Student: The target is flavin reductase from Krasilnikovia cinnamomea: MTASSPDEHVGQRPTWLCRACAQPWPCPDARRELLQEFQGFTSVLTIYLSAQMCEAIQDFALHHDAPPPNLYQRFLGWVRSPESGEEPSA

The starting minibinder is: GKMTKEDFKELLEEFIRAMLQMIISLIEDGEFDIDDEEMKEAVAEWIMKRLKRLSKIFEKKLNQ

In silico complex, binder last:
Amino acid sequence: MTASSPDEHVGQRPTWLCRACAQPWPCPDARRELLQEFQGFTSVLTIYLSAQMCEAIQDFALHHDAPPPNLYQRFLGWVRSPESGEEPSA
Amino acid sequence: GKMTKEDFKELLEEFIRAMLQMIISLIEDGEFDIDDEEMKEAVAEWIMKRLKRLSKIFEKKLNQ
């Protein structure tokens, strides 16, 4: 058996929980993957995540859930100061 | 949980922070050309559409 493709770490709407691991998206794995994919293009990543944050806010407001705290830190605050201890040097 | 007035204010503040960061990032990236009226209008329309939608949601929830 060679099928070792993991599920994608993407946020499910309207809950914004990760499809693969059920943690709040962007989960730790998603953050790592996004930083690798956008290495050298931090502004583009920030633009993308800002748009996702706006969509998440609308979903939370519409669906009457108590809003999670610290949404800016969750979606954007880790981009310039990654919370994982080690990052690959590129 | 039930969403309170304070929760809505917090969400609006977070929304504004996200939009501001997006504008800053567009400017820093050099992709936002301030002489490109079409780009400025598209970005403004995108932002205003989302802001208007969020405002309508808040208005409905606060008037319940």
């Amino acid at each position: 058996m060679t099928a070792s493709s993991p599920d994608e770490h993407v946020g499910q709407r309207p809950t914004w929980l990760c499809r693969a691991c059920a943690q709040p998206w962007p989960c730790p794995d998603a953050r790592r993957e996004l930083l690798q994919e956008f290495q050298g293009f931090t502004s583009v990543l920030t633009i993308y995540l800002s748009a996702q944050m706006c969509e998440a806010i609308q979903d939370f407001a519409l669906h009457h859930d108590a809003p999670p705290p610290n949404l800016y830190q969750r979606f954007l605050g880790w981009v310039r100061s990654p919370e994982s201890g080690e990052e690959p040097s590129a | 949980g039930k969403m309170t007035k304070e929760d809505f204010k917090e969400l609006l503040e977070e929304f504004i922070r996200a939009m501001l960061q997006m504008i800053i990032s567009l400017i820093e990236d050099g992709e936002f050309d301030i002489d490109d009226e079409e780009m400025k209008e598209a970005v403004a329309e995108w932002i205003m559409k989302r802001l208007k939608r969020l405002s309508k949601i808040f208005e409905k929830k606060l008037n319940q």

Tutor: All the structures and outcomes here are computed from modelled interfaces, and none is measured.

Student: Round one makes the binder mutation Glu10→Gln. That glutamate, in the first helix, has no steady contact with the target. What happens?

Tutor: The variant is about as likely to bind, by the model. Gln10 only grazes the target's Pro68, Pro69 and Asn70, so its charge seems to matter little here. The starting design remains the parent, the one we mutate next.

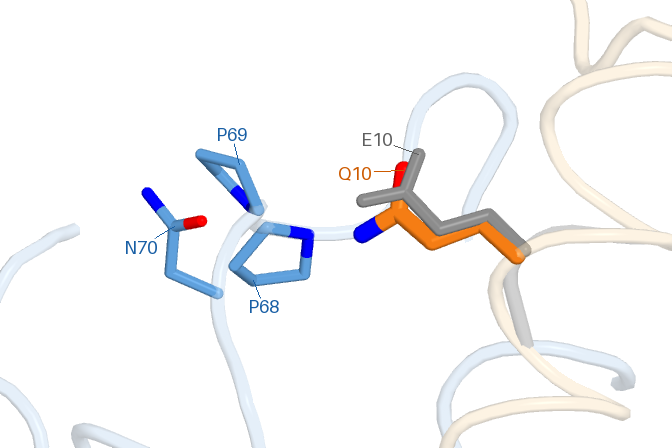
Glu10→Gln near target Pro68, Pro69 and Asn70, with the old side chain gray, the new one orange and target residues blue. Here and below, any dashes link polar atoms that lie close in one sampled model; only those that persist from model to model count as bonds in the text.

Student: Round two combines Met3→Asp, Glu14→Gln and Arg50→Met. Met3 rests on the target's Ala61, Asp65 and Pro67. Glu14 touches target Met53 and Leu71 and hydrogen-bonds to the backbone of Leu71 and Tyr72, while Arg50 forms a salt bridge with target Glu55.

Tutor: This is a poorer predicted binder, and the model cannot place it reliably. Losing the salt bridge or putting an acid near target Asp65 could hurt, but the mutations can't be judged separately.

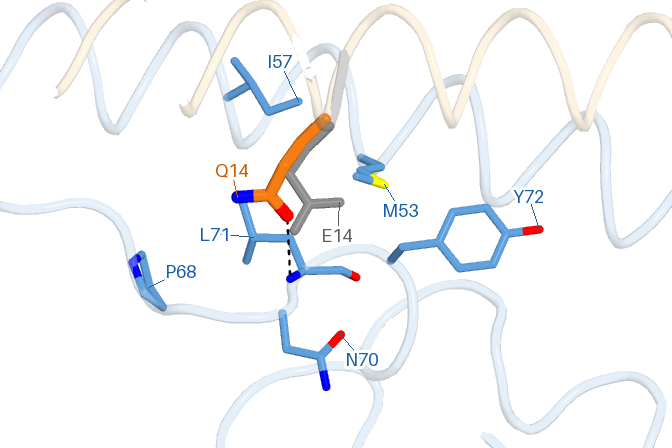
Glu14→Gln with target Met53, Leu71, Tyr72 and nearby residues.

Student: Round three tries Asp7→Phe, Leu11→Tyr and Ala18→Tyr in the first helix. Asp7 touches the target's Pro67, Leu11 its Ile57, Ala61 and Pro67, and Ala18 its Met53.

Tutor: Binding is far less likely, by the model, and no clear pose emerges. Three new rings may crowd this face, though any one could be responsible.

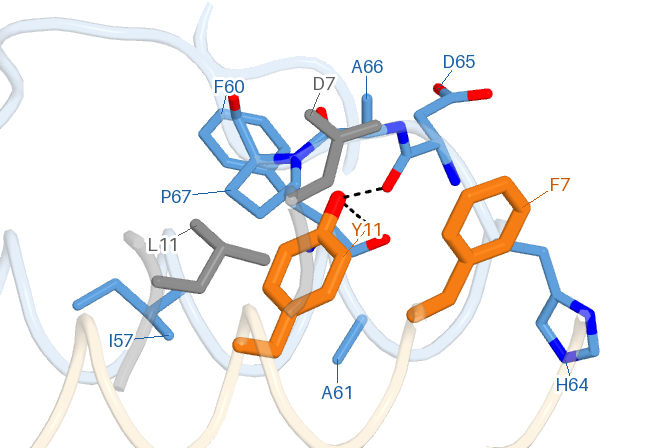
Leu11→Tyr and Asp7→Phe beside target Ile57, Phe60, Ala61 and the stretch from His64 to Pro67.

Student: Round four has Arg17→Ile, Leu26→Pro and Leu54→Phe. Arg17 lies against the target's Tyr72, Leu26 against its Ile47, and Leu54 against its Ile57 and Gln58.

Tutor: The result is a poorer predicted binder with an uncertain placement. Proline is a suspect, since it lacks the backbone NH that a helix uses for hydrogen bonding, but it isn't tested alone.

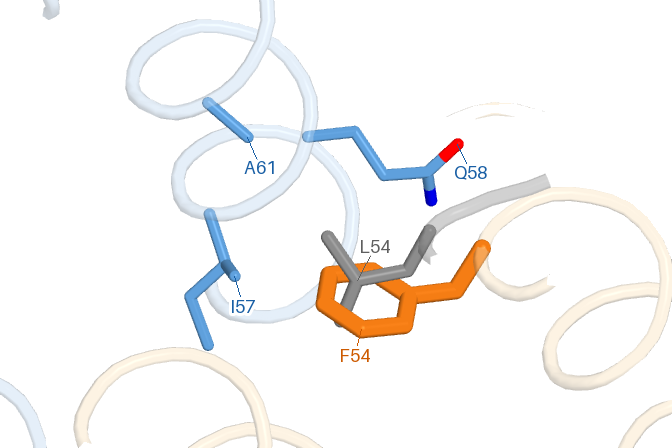
Leu54→Phe with target Ile57, Gln58 and Ala61.

Student: Round five is Glu14→Met alone, replacing the glutamate that hydrogen-bonds to the target backbone at Leu71 and Tyr72.

Tutor: By the model, it is less likely to bind. Met14 still touches target Met53 and Leu71, but the hydrogen bonds vanish. Backbone NH groups at the start of a helix welcome a carboxylate, and methionine probably can't stand in for one.

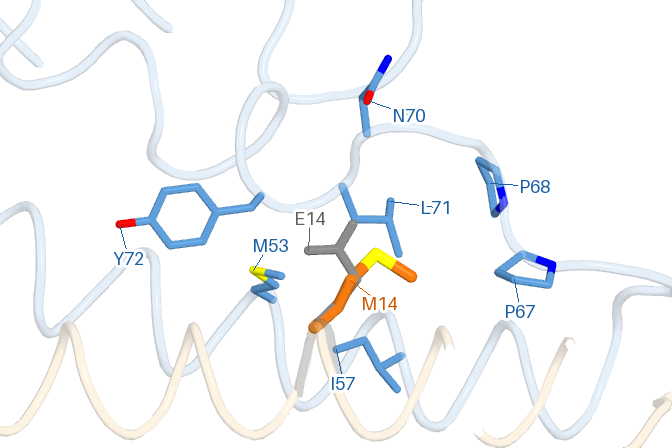
Glu14→Met with target Met53, Leu71, Tyr72 and their neighbours.

Student: Round six makes Ile57→Phe in the binder's second helix, where the isoleucine meets the target's Ala61 and Leu62.

Tutor: That gives a poorer predicted binder, without a trustworthy pose. The ring may fit less well than isoleucine's branched shape, but there are no contacts to confirm it.

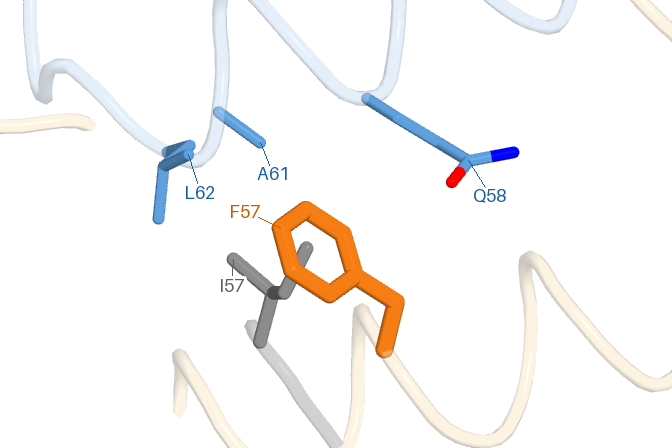
Binder Ile57→Phe with target Gln58, Ala61 and Leu62.

Student: Round seven brings Gly1→Ser, Glu14→Phe and Ile57→Lys. Gly1 just brushes the target's His64, Asp65 and Ala66. Glu14 has its backbone hydrogen bonds, and the binder's Ile57 its contacts with target Ala61 and Leu62.

Tutor: This one is far less likely to bind, by the model, which finds no dependable arrangement. Removing the carboxylate and charging a nonpolar contact are both plausible costs.

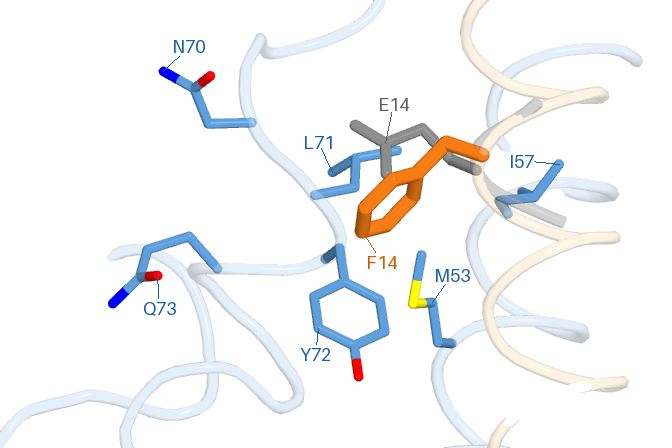
Glu14→Phe, with the variant laid onto the parent's pose, near target Met53, Leu71 and Tyr72.

Student: Round eight is Glu28→Asp, Arg50→Gln and Ile57→Val. Glu28 and Arg50 form salt bridges with the target's Arg80 and Glu55 respectively, and the isoleucine touches its Ala61 and Leu62.

Tutor: It is a poorer predicted binder, and its position is unresolved. All three side chains get shorter and might fall short of their partners, but I can't single one out.

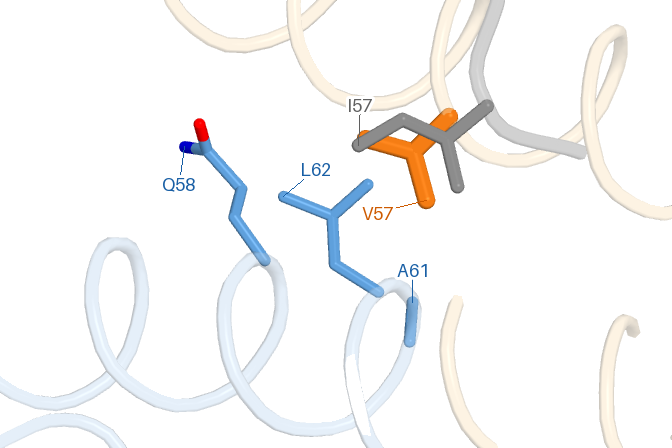
Binder Ile57→Val with target Gln58, Ala61 and Leu62.

Student: Round nine takes Leu11→Tyr by itself. The leucine sits against the target's Ile57, Ala61 and Pro67.

Tutor: This is a far better predicted binder and becomes the parent. Tyr11 keeps those partners, reaches target Phe60 and Ala66, and hydrogen-bonds to the backbone of both. The ring probably fills the space where the target helix turns into a loop, with its hydroxyl finding polar partners. So round three's loss likely involved the other mutations.

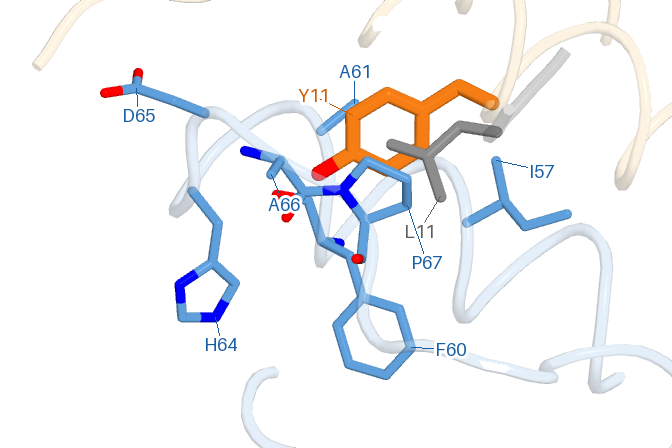
Leu11→Tyr among target Ile57, Phe60, Ala61, Ala66 and Pro67.

Student: Round ten adds Lys2→Gln, Arg17→Gln and Ser25→Asn. Lys2 has a backbone hydrogen bond with the target's Asp65, and Arg17 lies on its Tyr72. Ser25 touches target Ser43 and Ile47 and hydrogen-bonds to Thr46.

Tutor: The model makes this less likely to bind than the new parent. Gln2 and Gln17 keep the old contacts, but Asn25 gives up serine's partners for target Arg80. That shift may be the cost, though it isn't isolated.

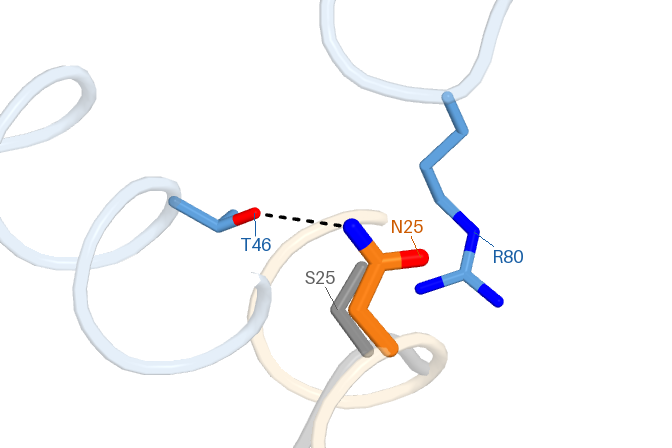
Ser25→Asn, with the old binder laid onto the new pose, near target Thr46 and Arg80.

Student: Round eleven is Asp7→Glu. In this parent, Asp7 nestles against the target's Asp65, Ala66 and Pro67.

Tutor: It is a far poorer predicted binder. Glu7 keeps target Asp65 and Ala66 but loses Pro67. The longer side chain may suit this loop badly, although that modest contact change hardly explains so large a drop.

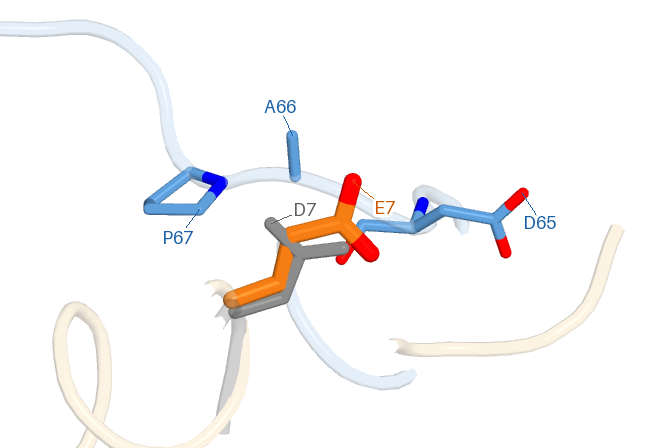
Asp7→Glu beside target Asp65, Ala66 and Pro67.

Student: Round twelve combines Lys2→Tyr, Arg17→Ile and Arg50→Asn. Lys2 and Arg17 meet the target's Asp65 and Tyr72 respectively, while Arg50 pairs with its Glu55 and touches Gln58.

Tutor: Binding becomes far less likely, by the model. Tyr2 and Ile17 retain their contacts, while Asn50 hydrogen-bonds to target Gln58 and has no salt bridge. Losing arginine there may matter, but three positive charges disappear together.

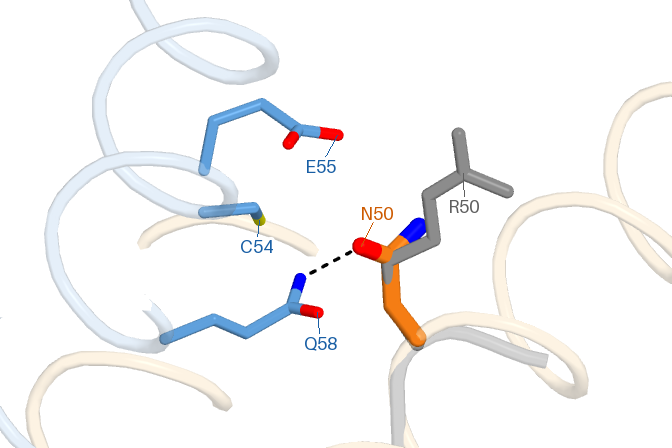
Arg50→Asn with target Cys54, Glu55 and Gln58.

Student: Round thirteen makes Gln21→Phe, Ser25→Val and Glu28→Asp. Gln21 hydrogen-bonds to the target's Tyr72 and touches Leu76. Ser25 contacts its Ser43, Thr46 and Ile47, and Glu28 pairs with its Arg80.

Tutor: The trio makes a better predicted binder, and all three carry forward. Phe21 lies among target Thr46, Tyr72, Leu76 and Arg80, and Val25 against Ser43, Thr46 and Arg80, while Asp28 preserves the salt bridge. Covering this patch with nonpolar groups plausibly outweighs the lost hydrogen bonds, but the credit is shared.

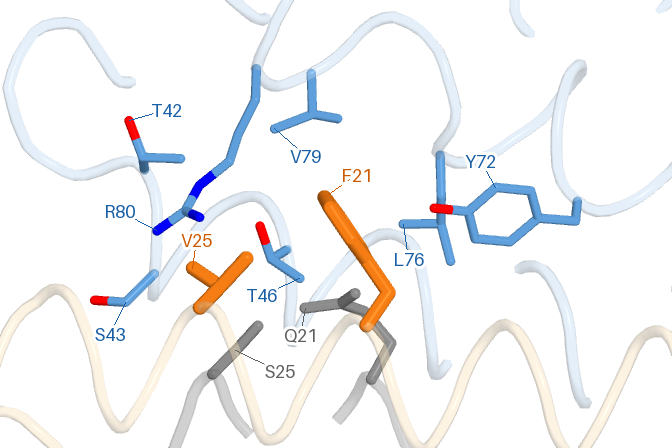
Gln21→Phe and Ser25→Val with target Ser43, Thr46, Tyr72, Leu76 and Arg80.

Student: Round fourteen is Arg53→Asn. This second-helix arginine now forms a salt bridge with the target's Glu55 and touches Gln58.

Tutor: It is an about equally good predicted binder, so the parent stays. Asn53 only skims target Gln58. The salt bridge seems dispensable, perhaps because water competes for such charges.

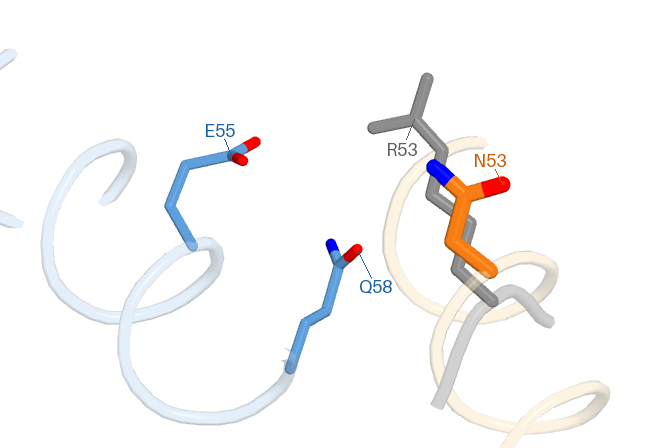
Arg53→Asn with target Glu55 and Gln58.

Student: Round fifteen tries Val25→Asn, where the valine touches the target's Ser43, Thr46 and Arg80.

Tutor: By the model, this is far less likely to bind. Asn25 hydrogen-bonds to target Arg80 but leaves Ser43, and the binder's Asp28 loses its salt bridge. The amide may divert that arginine. As round ten also suggests, a compact side chain seems to fit better here.

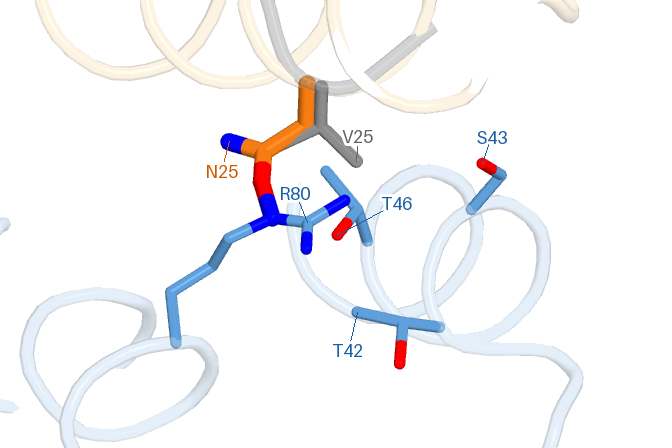
Val25→Asn with target Thr42, Ser43, Thr46 and Arg80.

Student: Round sixteen returns to Glu10→Gln. In the current parent, Glu10 touches the target's Pro67.

Tutor: This time it is a better predicted binder, and it becomes the parent. Gln10 keeps that contact. Elsewhere, the binder's Glu14 regains a hydrogen bond to the target's Leu71 backbone, and binder Phe58 meets target Ile57. A neutral amide may be easier to hold against proline, which could explain why the mutation matters only once this position is in contact.

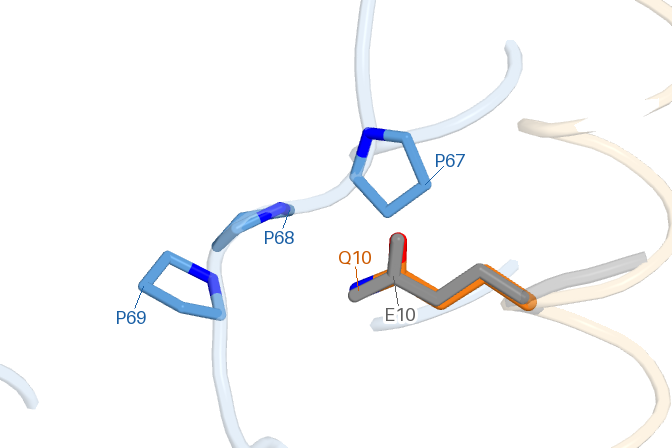
Glu10→Gln beside target Pro67, Pro68 and Pro69.

Student: Round seventeen is Arg50→His. Here the arginine's only contact is the target's Cys54.

Tutor: The variant is a far poorer predicted binder. His50 still touches Cys54, but the binder's Tyr11, Trp46 and Phe58 lose target Leu71, Ile47 and Ile57 respectively. The binder may be sitting differently, though the local contacts don't say why.

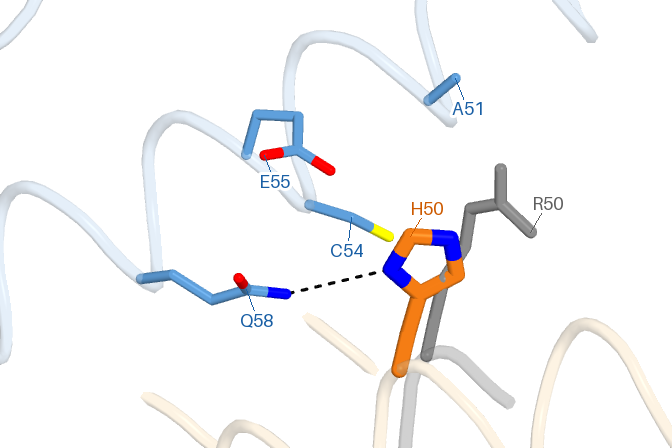
Arg50→His with target Ala51, Cys54, Glu55 and Gln58.

Student: Round eighteen has Lys2→Ile, Phe21→Met and Arg50→Lys. Lys2 only just reaches the target's Asp65, Phe21 contacts its Thr46, Tyr72, Leu76 and Arg80, and Arg50 its Cys54.

Tutor: These leave it far less likely to bind, by the model. Ile2 gains a backbone hydrogen bond with target Asp65, and Lys50 a salt bridge with Glu55 and a backbone hydrogen bond with Gln58. Met21, however, loses target Arg80. The missing ring may contribute, and a salt bridge at position 50 is evidently no guarantee.

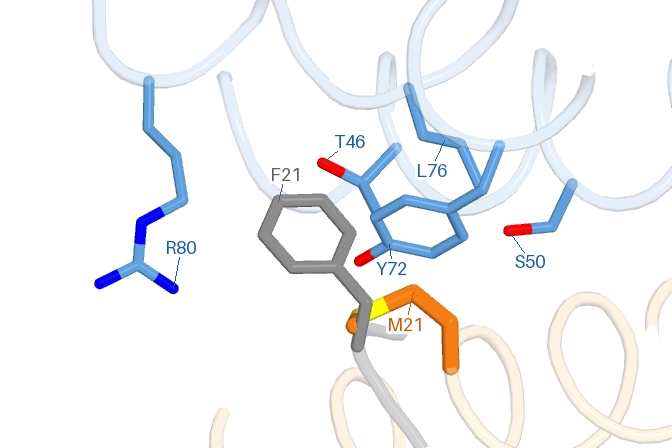
Phe21→Met with target Thr46, Ser50, Tyr72, Leu76 and Arg80.

Student: Round nineteen makes Ala18→His. The alanine touches the target's Met53.

Tutor: It is a far poorer predicted binder. His18 hydrogen-bonds to target Ser50 and touches Met53, Tyr72 and Leu76, yet the binder's Asp7, Tyr11 and Met22 lose target Pro67, Leu71 and Ile47 respectively. A bulky residue here probably wedges the helix out of place, which would also fit the tyrosine in round three.

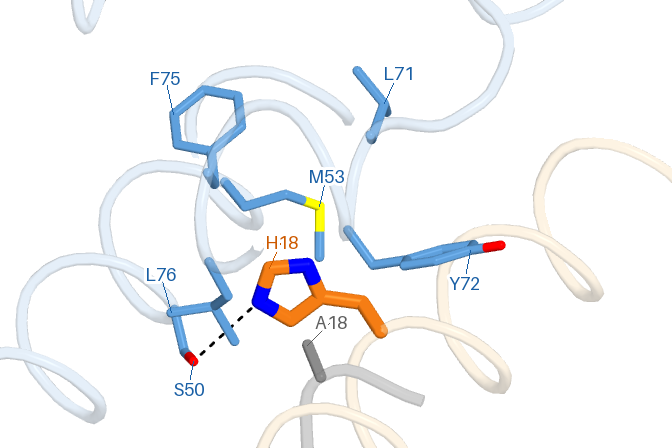
Ala18→His with target Ser50, Met53, Tyr72, Leu76 and nearby residues.

Student: Which design comes out best overall?

Tutor: The one from round sixteen, carrying Glu10→Gln, Leu11→Tyr, Gln21→Phe, Ser25→Val and Glu28→Asp. It is a far better predicted binder than the start, with a confidently modelled interface. Its sequence is: GKMTKEDFKQYLEEFIRAMLFMIIVLIDDGEFDIDDEEMKEAVAEWIMKRLKRLSKIFEKKLNQ

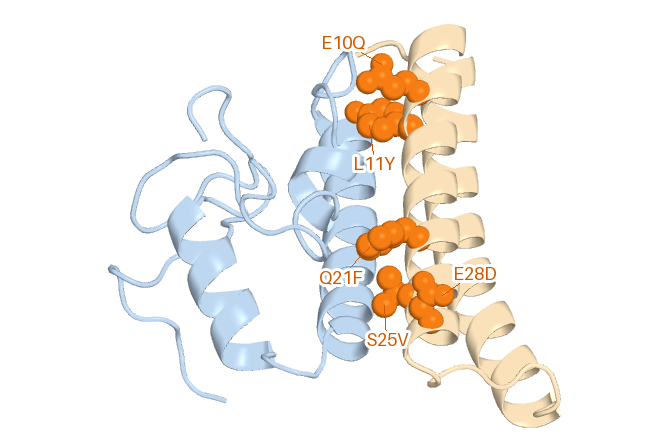
The final complex, with the target pale blue, the binder pale orange and the side chains that differ from the start as orange spheres.

Student: What does this target want from a binder?

Tutor: The predictions favor a closely fitted first helix. Tyrosine at binder position 11, against target Ile57, Phe60, Ala61 and Pro67, gives the clearest gain. Beside the target's loop, they prefer a short aspartate at 7 and, once it makes contact, a neutral glutamine at 10. Glu14 supplies a carboxylate for the target backbone at Leu71 and Tyr72, and position 18 is best left small. Phe21, Val25 and Asp28 are favored as a set, with the first two covering the patch around target Thr46 and the acid pairing with Arg80.

On the second helix, the predictions favor keeping the binder's Arg50 and Ile57, while Arg53 can give way to asparagine. They argue against glutamate at 7, methionine at 14, bulk at 18, asparagine at 25, histidine at 50 and phenylalanine at 57. A new hydrogen bond or salt bridge is no sure sign of better predicted binding, especially when contacts slip elsewhere.